Scientist: The target is tRNA pseudouridine synthase A from Bacillota, possibly just one domain: MYVVKAVMAYDGSNYAGWQKQTNATGIQEIVEKALETIHHEKTEVTASGRTDAKVHAYGQVIHFHGRDGIDPQQYQRALNGILPLDIRILSCEKMPDDFHARFSAKGKQYRYVCSYDESDPFIYKYKNVLKGHVDIEAMRTASQYLLGTHDYTSFSSHKIDPRKPRVKTISRITIDEKENDLVFEFTGTGFLRYQIRMMTGALLAVGRGRIAPSAIKEMLEARDKHACPYNAAPQGLYLMEVYYGH

The starting design is a 71-residue minibinder: QSRFERAERILKLFARYNEAPDEDAERLMKLLIEIKENGSKEALQEFKKLAEIYGDDDDSQFMYQLAKALQ

In silico complex, binder last:
Amino acid sequence: MYVVKAVMAYDGSNYAGWQKQTNATGIQEIVEKALETIHHEKTEVTASGRTDAKVHAYGQVIHFHGRDGIDPQQYQRALNGILPLDIRILSCEKMPDDFHARFSAKGKQYRYVCSYDESDPFIYKYKNVLKGHVDIEAMRTASQYLLGTHDYTSFSSHKIDPRKPRVKTISRITIDEKENDLVFEFTGTGFLRYQIRMMTGALLAVGRGRIAPSAIKEMLEARDKHACPYNAAPQGLYLMEVYYGH
Amino acid sequence: QSRFERAERILKLFARYNEAPDEDAERLMKLLIEIKENGSKEALQEFKKLAEIYGDDDDSQFMYQLAKALQ
Repeated sequence: MYVVKAVMAYDGSNYAGWQKQTNATGIQEIVEKALETIHHEKTEVTASGRTDAKVHAYGQVIHFHGRDGIDPQQYQRALNGILPLDIRILSCEKMPDDFHARFSAKGKQYRYVCSYDESDPFIYKYKNVLKGHVDIEAMRTASQYLLGTHDYTSFSSHKIDPRKPRVKTISRITIDEKENDLVFEFTGTGFLRYQIRMMTGALLAVGRGRIAPSAIKEMLEARDKHACPYNAAPQGLYLMEVYYGH
Repeated sequence: QSRFERAERILKLFARYNEAPDEDAERLMKLLIEIKENGSKEALQEFKKLAEIYGDDDDSQFMYQLAKALQ
């Protein structure tokens, strides 16, 4: 057997997130069942990160143990032949025996997509539809406080294990308008649960004028899970890419 | 590549990813060596407890099975 790394895309709209569950359908279960069909035995799948319900991916990374008689390109074709069309395997490759989709990751990029187009009924599953334009320069100013290495407790789920380190590094934040879309991109070493959505929600509150840009700095410095009351809607969030170095 | 060398590399990745303090990463490594050399059940249980501080249930269970395979 050997380690297979696969890059995936998925529309999260109809799924209860990545994680398999007993009372709802996670994407992990569907991929594991497709591999079970190929292998005629249960095959576990590990993702670089769990995505919540309604969250999408263009570049989720998984690993699983492949059989020596099946090459990576054969896995890609076979999986795509079994998987529903809203889940796609974009590439497969053979990795060293110590590759781990989560532990080997060096960084991640997320995108958060909003739209000003209130009249388009086909976008609500894929974008956060806004009621009116926001002050982009105020949001860009506020985002500078989030760059670098910080304790991000204030932008994290209250359900995070209290022992887990809260220090993360964000190397890039961009906020741009493109036609009717407002697009945030975040690049960093890794992110706490809800961190991207909570930071985006707070930045949008700045853009709406509900809080000053300096309020982002105050939230960050509070180191308090109750400091940020904002959590942007999940359907705007995309896991874009996972970096493994070199 | 030996099973221990693979386990050592994965442990370093686990500790880096979960941002374990250097002293705890070093303790995990010493326990891994003791498990390999002596098959110590006490070392394996201490390894499990220390990994559980930093890894979530899936991560710590993976590390436990990795270490147990060295006994």

Where does it sit?

Colleague: Mostly on target loops. Binder I10, L13, F14, Y17, D59, F62 and M63 surround the target's F103. Binder helix 1 also meets target D97 and D98, while acidic binder residues pair with target R50 and R102. Every structure and every shift in binding here is computed, not measured.

Scientist: What happens with R6->K, I53->D and F62->Q in the binder?

Colleague: The predicted effect is strongly negative, and the mutant has no reliable placement. R6 hydrogen-bonds to the backbone of target D97, I53 rests against target R163, and F62 covers target H100 and F103. Losing nonpolar cover may matter, but no single change can be blamed.

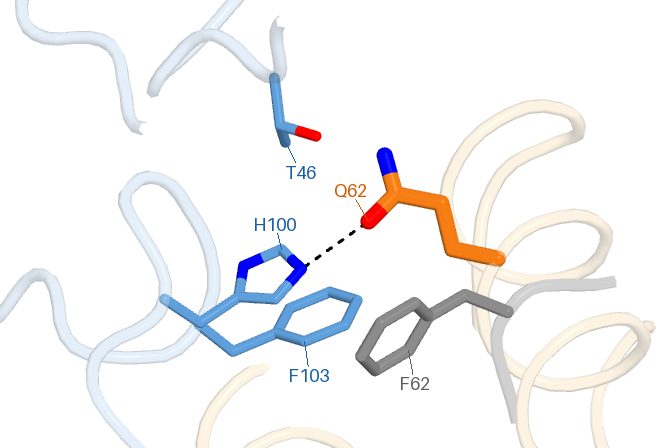
F62->Q beside target T46, H100 and F103, with the old side chain gray, the new one orange and target residues blue. Only one of the repeated predictions is pictured each time, with dashes for its possible hydrogen bonds; the description keeps to bonds found in a majority of the models.

Scientist: And R16->S with Y17->E?

Colleague: That is a far poorer predicted binder, with no convincing pose. In helix 1, R16 hydrogen-bonds to the target backbone at F103 and A105, and Y17 lies against target R102 and F103. Serine probably lacks the reach, and glutamate offers no ring for packing.

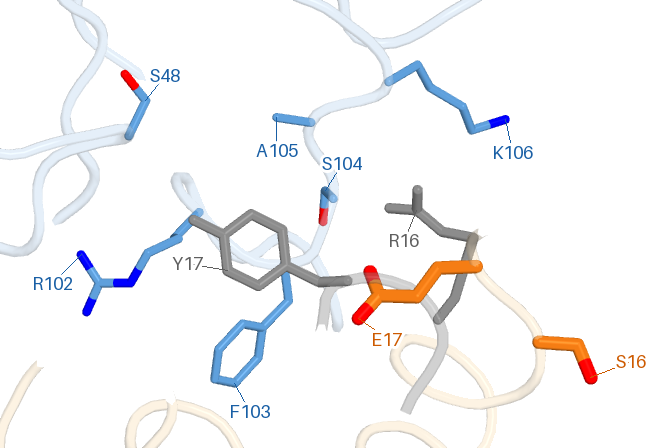
R16->S and Y17->E, overlaid on the earlier design's pose, near target R102, F103 and A105.

Scientist: What about F14->R alone?

Colleague: It is predicted to be highly deleterious, leaving the binding position uncertain. F14 contacts target F103, so a charged group probably fits badly in that nonpolar cluster.

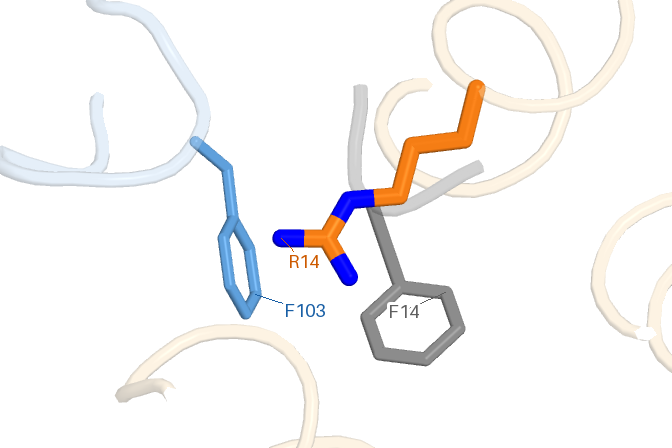
F14->R, overlaid on the earlier design's pose, beside target F103.

Scientist: How about L13->P, E19->Q and E52->D?

Colleague: The predicted effect is negative. Proline still touches target F103, and the binder's Q19 keeps target P165 while adding a hydrogen bond to the backbone of target V167. Position 52 has no lasting contact either way. The contacts don't explain the decline, though proline may strain helix 1.

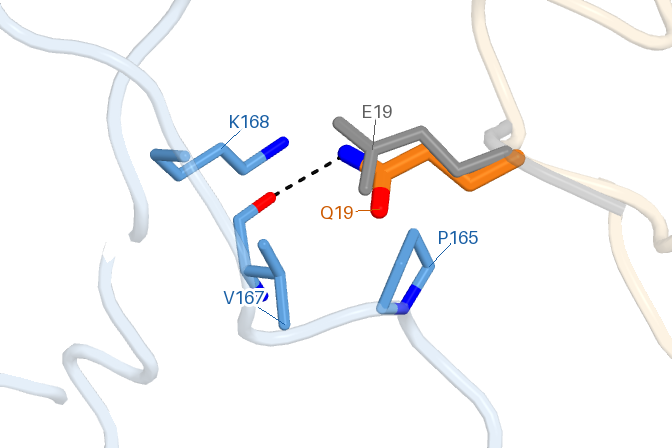
E19->Q with target P165, V167 and K168.

Scientist: And E19->D with E52->R?

Colleague: This mutant is a poorer predicted binder. The shorter aspartate loses the loop's packing against target P165 and only grazes target V167. Position 52 stays off the interface. Reach at 19 may matter, although the changes aren't separated.

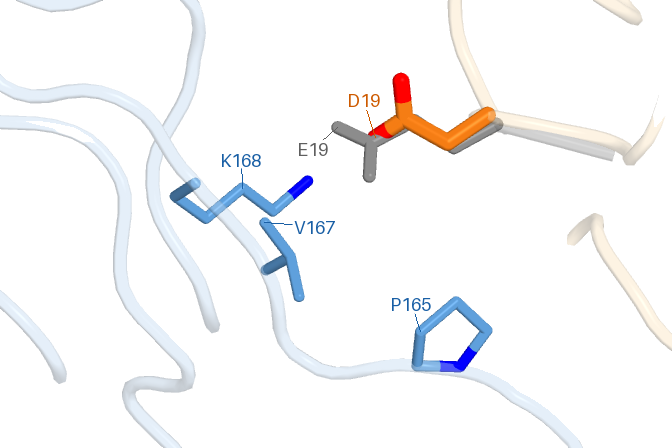
E19->D with target P165, V167 and K168.

Scientist: What do R9->N and I53->E do?

Colleague: Together they are predicted to be deleterious. R9 forms salt bridges with target D97 and D98, whereas asparagine only packs and hydrogen-bonds with D98. E53 just brushes target R163. Binder Q1 and R6 pick up contacts with D98, apparently too little to replace the lost charge pairing and packing.

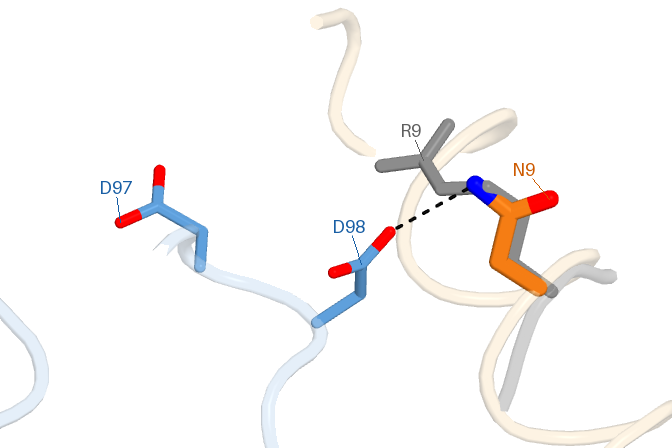
R9->N beside target D97 and D98.

Scientist: And L13->K by itself?

Colleague: The predicted effect is strongly negative, with no dependable pose. Leucine gives target F103 a branched, nonpolar neighbor, and in this sequence lysine seems unable to make up for it. The starting sequence remains the working design.

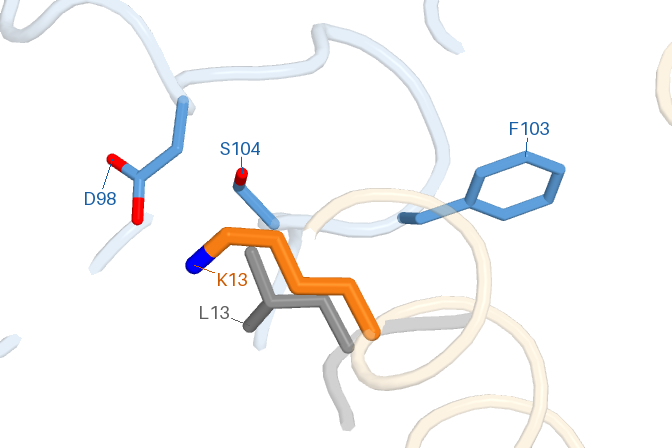
L13->K near target D98, F103 and S104.

Scientist: What about L13->K together with E19->Q and F62->Y?

Colleague: That is a better predicted binder, and it becomes the working design. K13 still packs against target F103, while forming a salt bridge with target D98 and hydrogen bonds to its backbone and to target S104. Binder Q19 adds its bond to the target's V167 backbone, Y62 keeps contact with target H100 and F103, and binder R16 gains target K106. Since lysine alone fares so badly, its fit apparently depends on one or both companion changes.

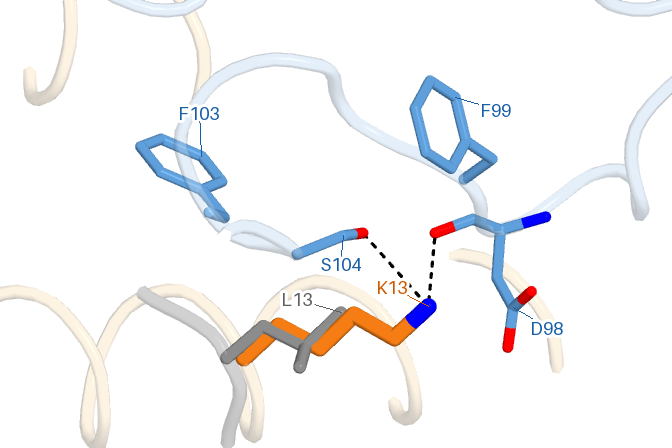
L13->K among target D98, F99, F103 and S104.

Scientist: From there, N18->F and A20->V?

Colleague: The predicted effect is positive, and both are carried forward. N18 only skims target F103 and P165, whereas phenylalanine settles against F103, plausibly extending the nonpolar cluster. Position 20 makes no steady contact, though its contribution can't be excluded. Elsewhere, binder D56 gains a salt bridge to target R102, and binder D58 a hydrogen bond to the target's Q19.

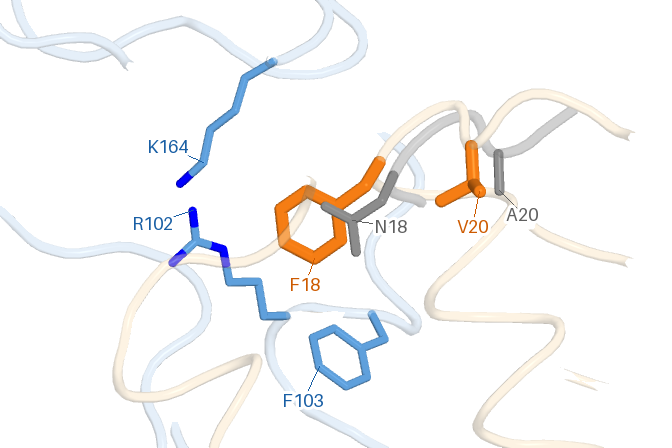
N18->F and A20->V with target R102, F103 and K164.

Scientist: How do Y17->N, E52->Q and I53->V fare?

Colleague: They make a poorer predicted binder. Asparagine keeps target F103 but loses the tyrosine's contact with target R102. Position 52 gives up a faint touch on target K164, and valine still meets target R163. The missing ring is a likely cause, though it isn't isolated.

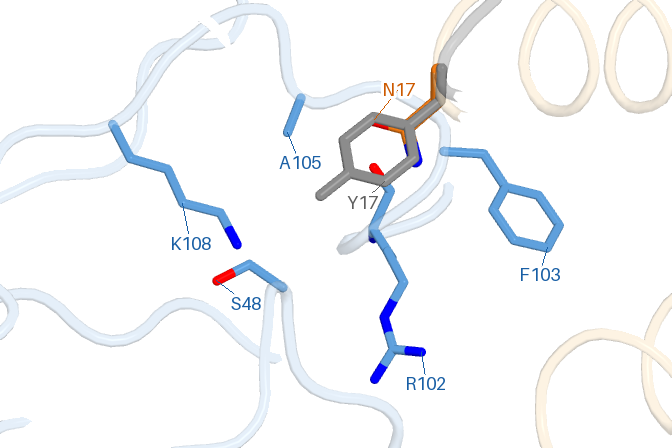
Y17->N near target R102, F103 and A105.

Scientist: And K48->Y?

Colleague: It is predicted to be deleterious. Neither side chain at this helix 3 position steadily contacts the target, yet binder K13 loses its hydrogen bond to target S104. The effect is presumably indirect.

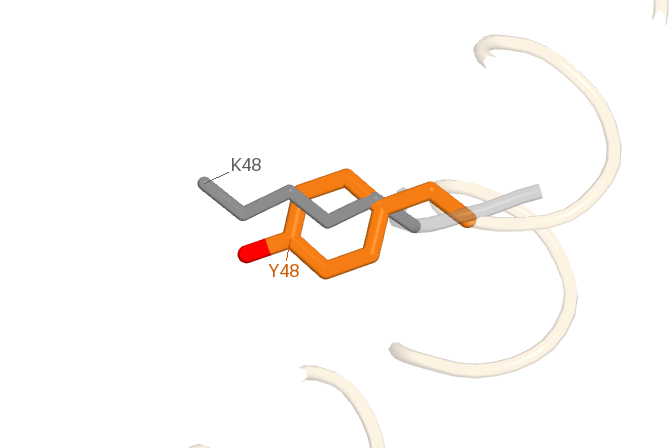
K48->Y, with no target residue close enough to draw.

Scientist: What about F14->Y, D56->L and D58->S?

Colleague: The mutant is a much poorer predicted binder and can't be placed with confidence. It removes the acids that pair with target R50 and, for D56, R102. It also adds a hydroxyl to a ring facing target F103. Either disturbance could be costly.

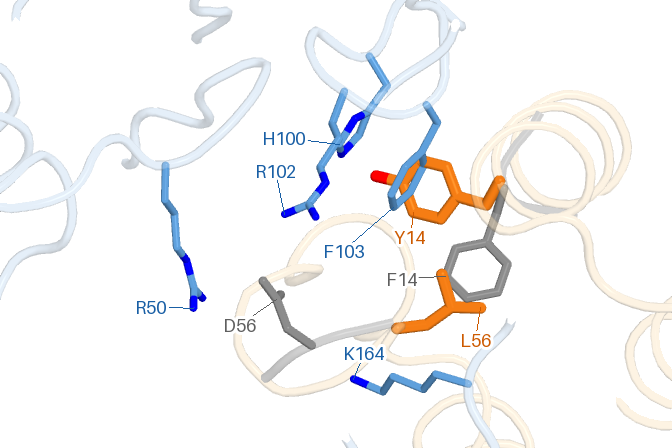
D56->L and F14->Y, overlaid on the earlier design's pose, near target R50, R102 and F103.

Scientist: And R6->S?

Colleague: The predicted effect is negative. Serine still hydrogen-bonds to target D97 but lacks arginine's packing there, and binder Y62 loses contact with target F103. A long side chain may help seat this end of helix 1.

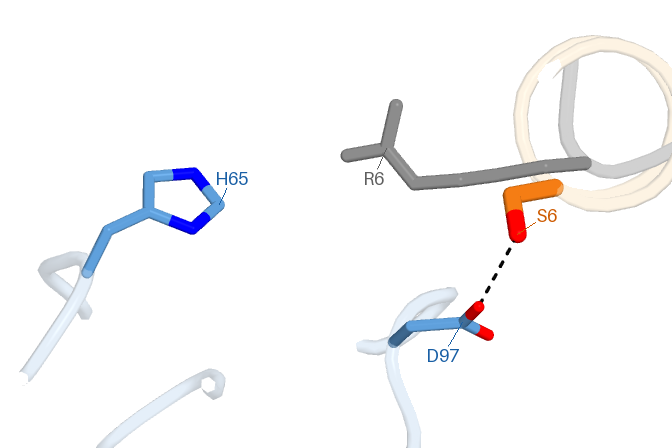
R6->S with target H65 and D97.

Scientist: What does D58->E do?

Colleague: It is predicted to be beneficial and joins the working design. Glutamate in helix 4 keeps the salt bridge to target R50 but drops the hydrogen bond to the target's Q19. The contacts alone don't explain the gain; perhaps the extra length lets the charges meet more comfortably.

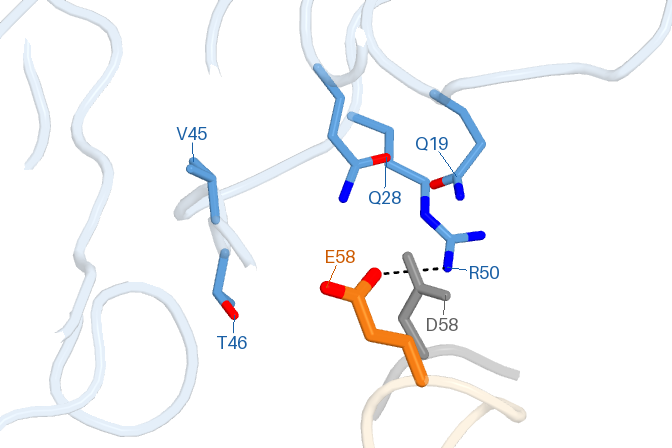
D58->E near target Q19, T46 and R50.

Scientist: How about Q1->S, I10->V and D57->E?

Colleague: They are predicted to be about neutral, so the working design stands. Valine, also branched and nonpolar, preserves the packing against target D98 and F103. Positions 1 and 57 have no persistent contact before or after.

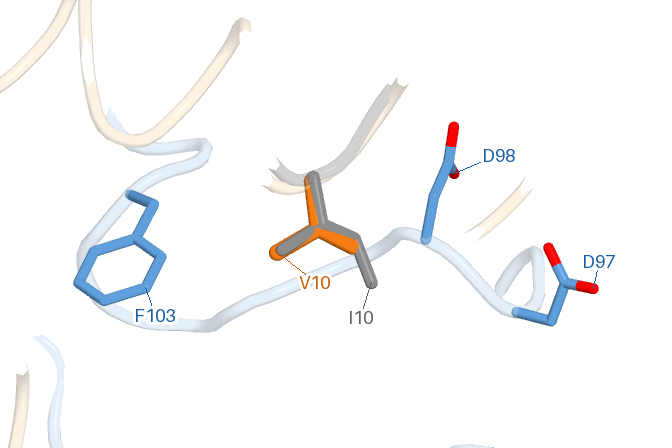
I10->V beside target D97, D98 and F103.

Scientist: And D22->P, Q45->E and A69->G?

Colleague: Predicted binding is essentially unchanged, and they aren't kept. None of these positions engages the target steadily, although the backbone of binder G55 gains a hydrogen bond to target K164.

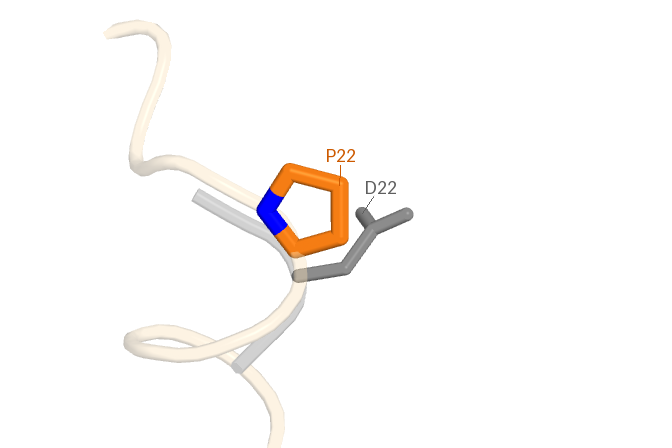
D22->P, with no target residue close enough to draw.

Scientist: Which design comes out best overall?

Colleague: The one carrying L13->K, N18->F, E19->Q, A20->V, D58->E and F62->Y. It is a far better predicted binder than the start, with a confidently modelled interface: QSRFERAERILKKFARYFQVPDEDAERLMKLLIEIKENGSKEALQEFKKLAEIYGDDEDSQYMYQLAKALQ

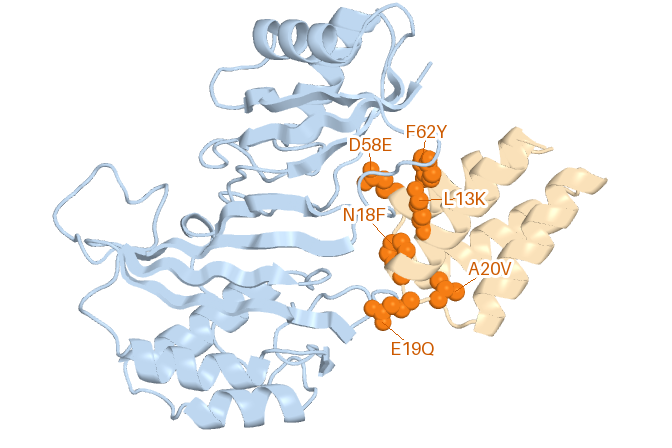
The whole final complex, with the target pale blue, the binder pale orange and side chains that differ from the start as orange spheres.

Scientist: So what does this target want from a binder?

Colleague: The predictions favor nonpolar and aromatic cover around target F103, supplied by binder I10, F14, Y17, F18, Y62 and M63, with valine apparently tolerated at 10. Around that, they favor complementary charges: binder R6 and R9 toward target D97 and D98, and binder D56, E58 and D59 toward target R50 and R102. Long polar side chains, binder R16 and Q19, reach the target backbone. Binder K13 is favored only in company with Q19 and Y62, at least among these mutants.

The predictions disfavor arginine at binder position 14, serine at 6 and tyrosine at 48. From combined changes, and so less certainly, they also argue against proline at 13, removing the rings at 17 or 62, shortening 9, 16 or 19, and giving up the acids at 56 and 58.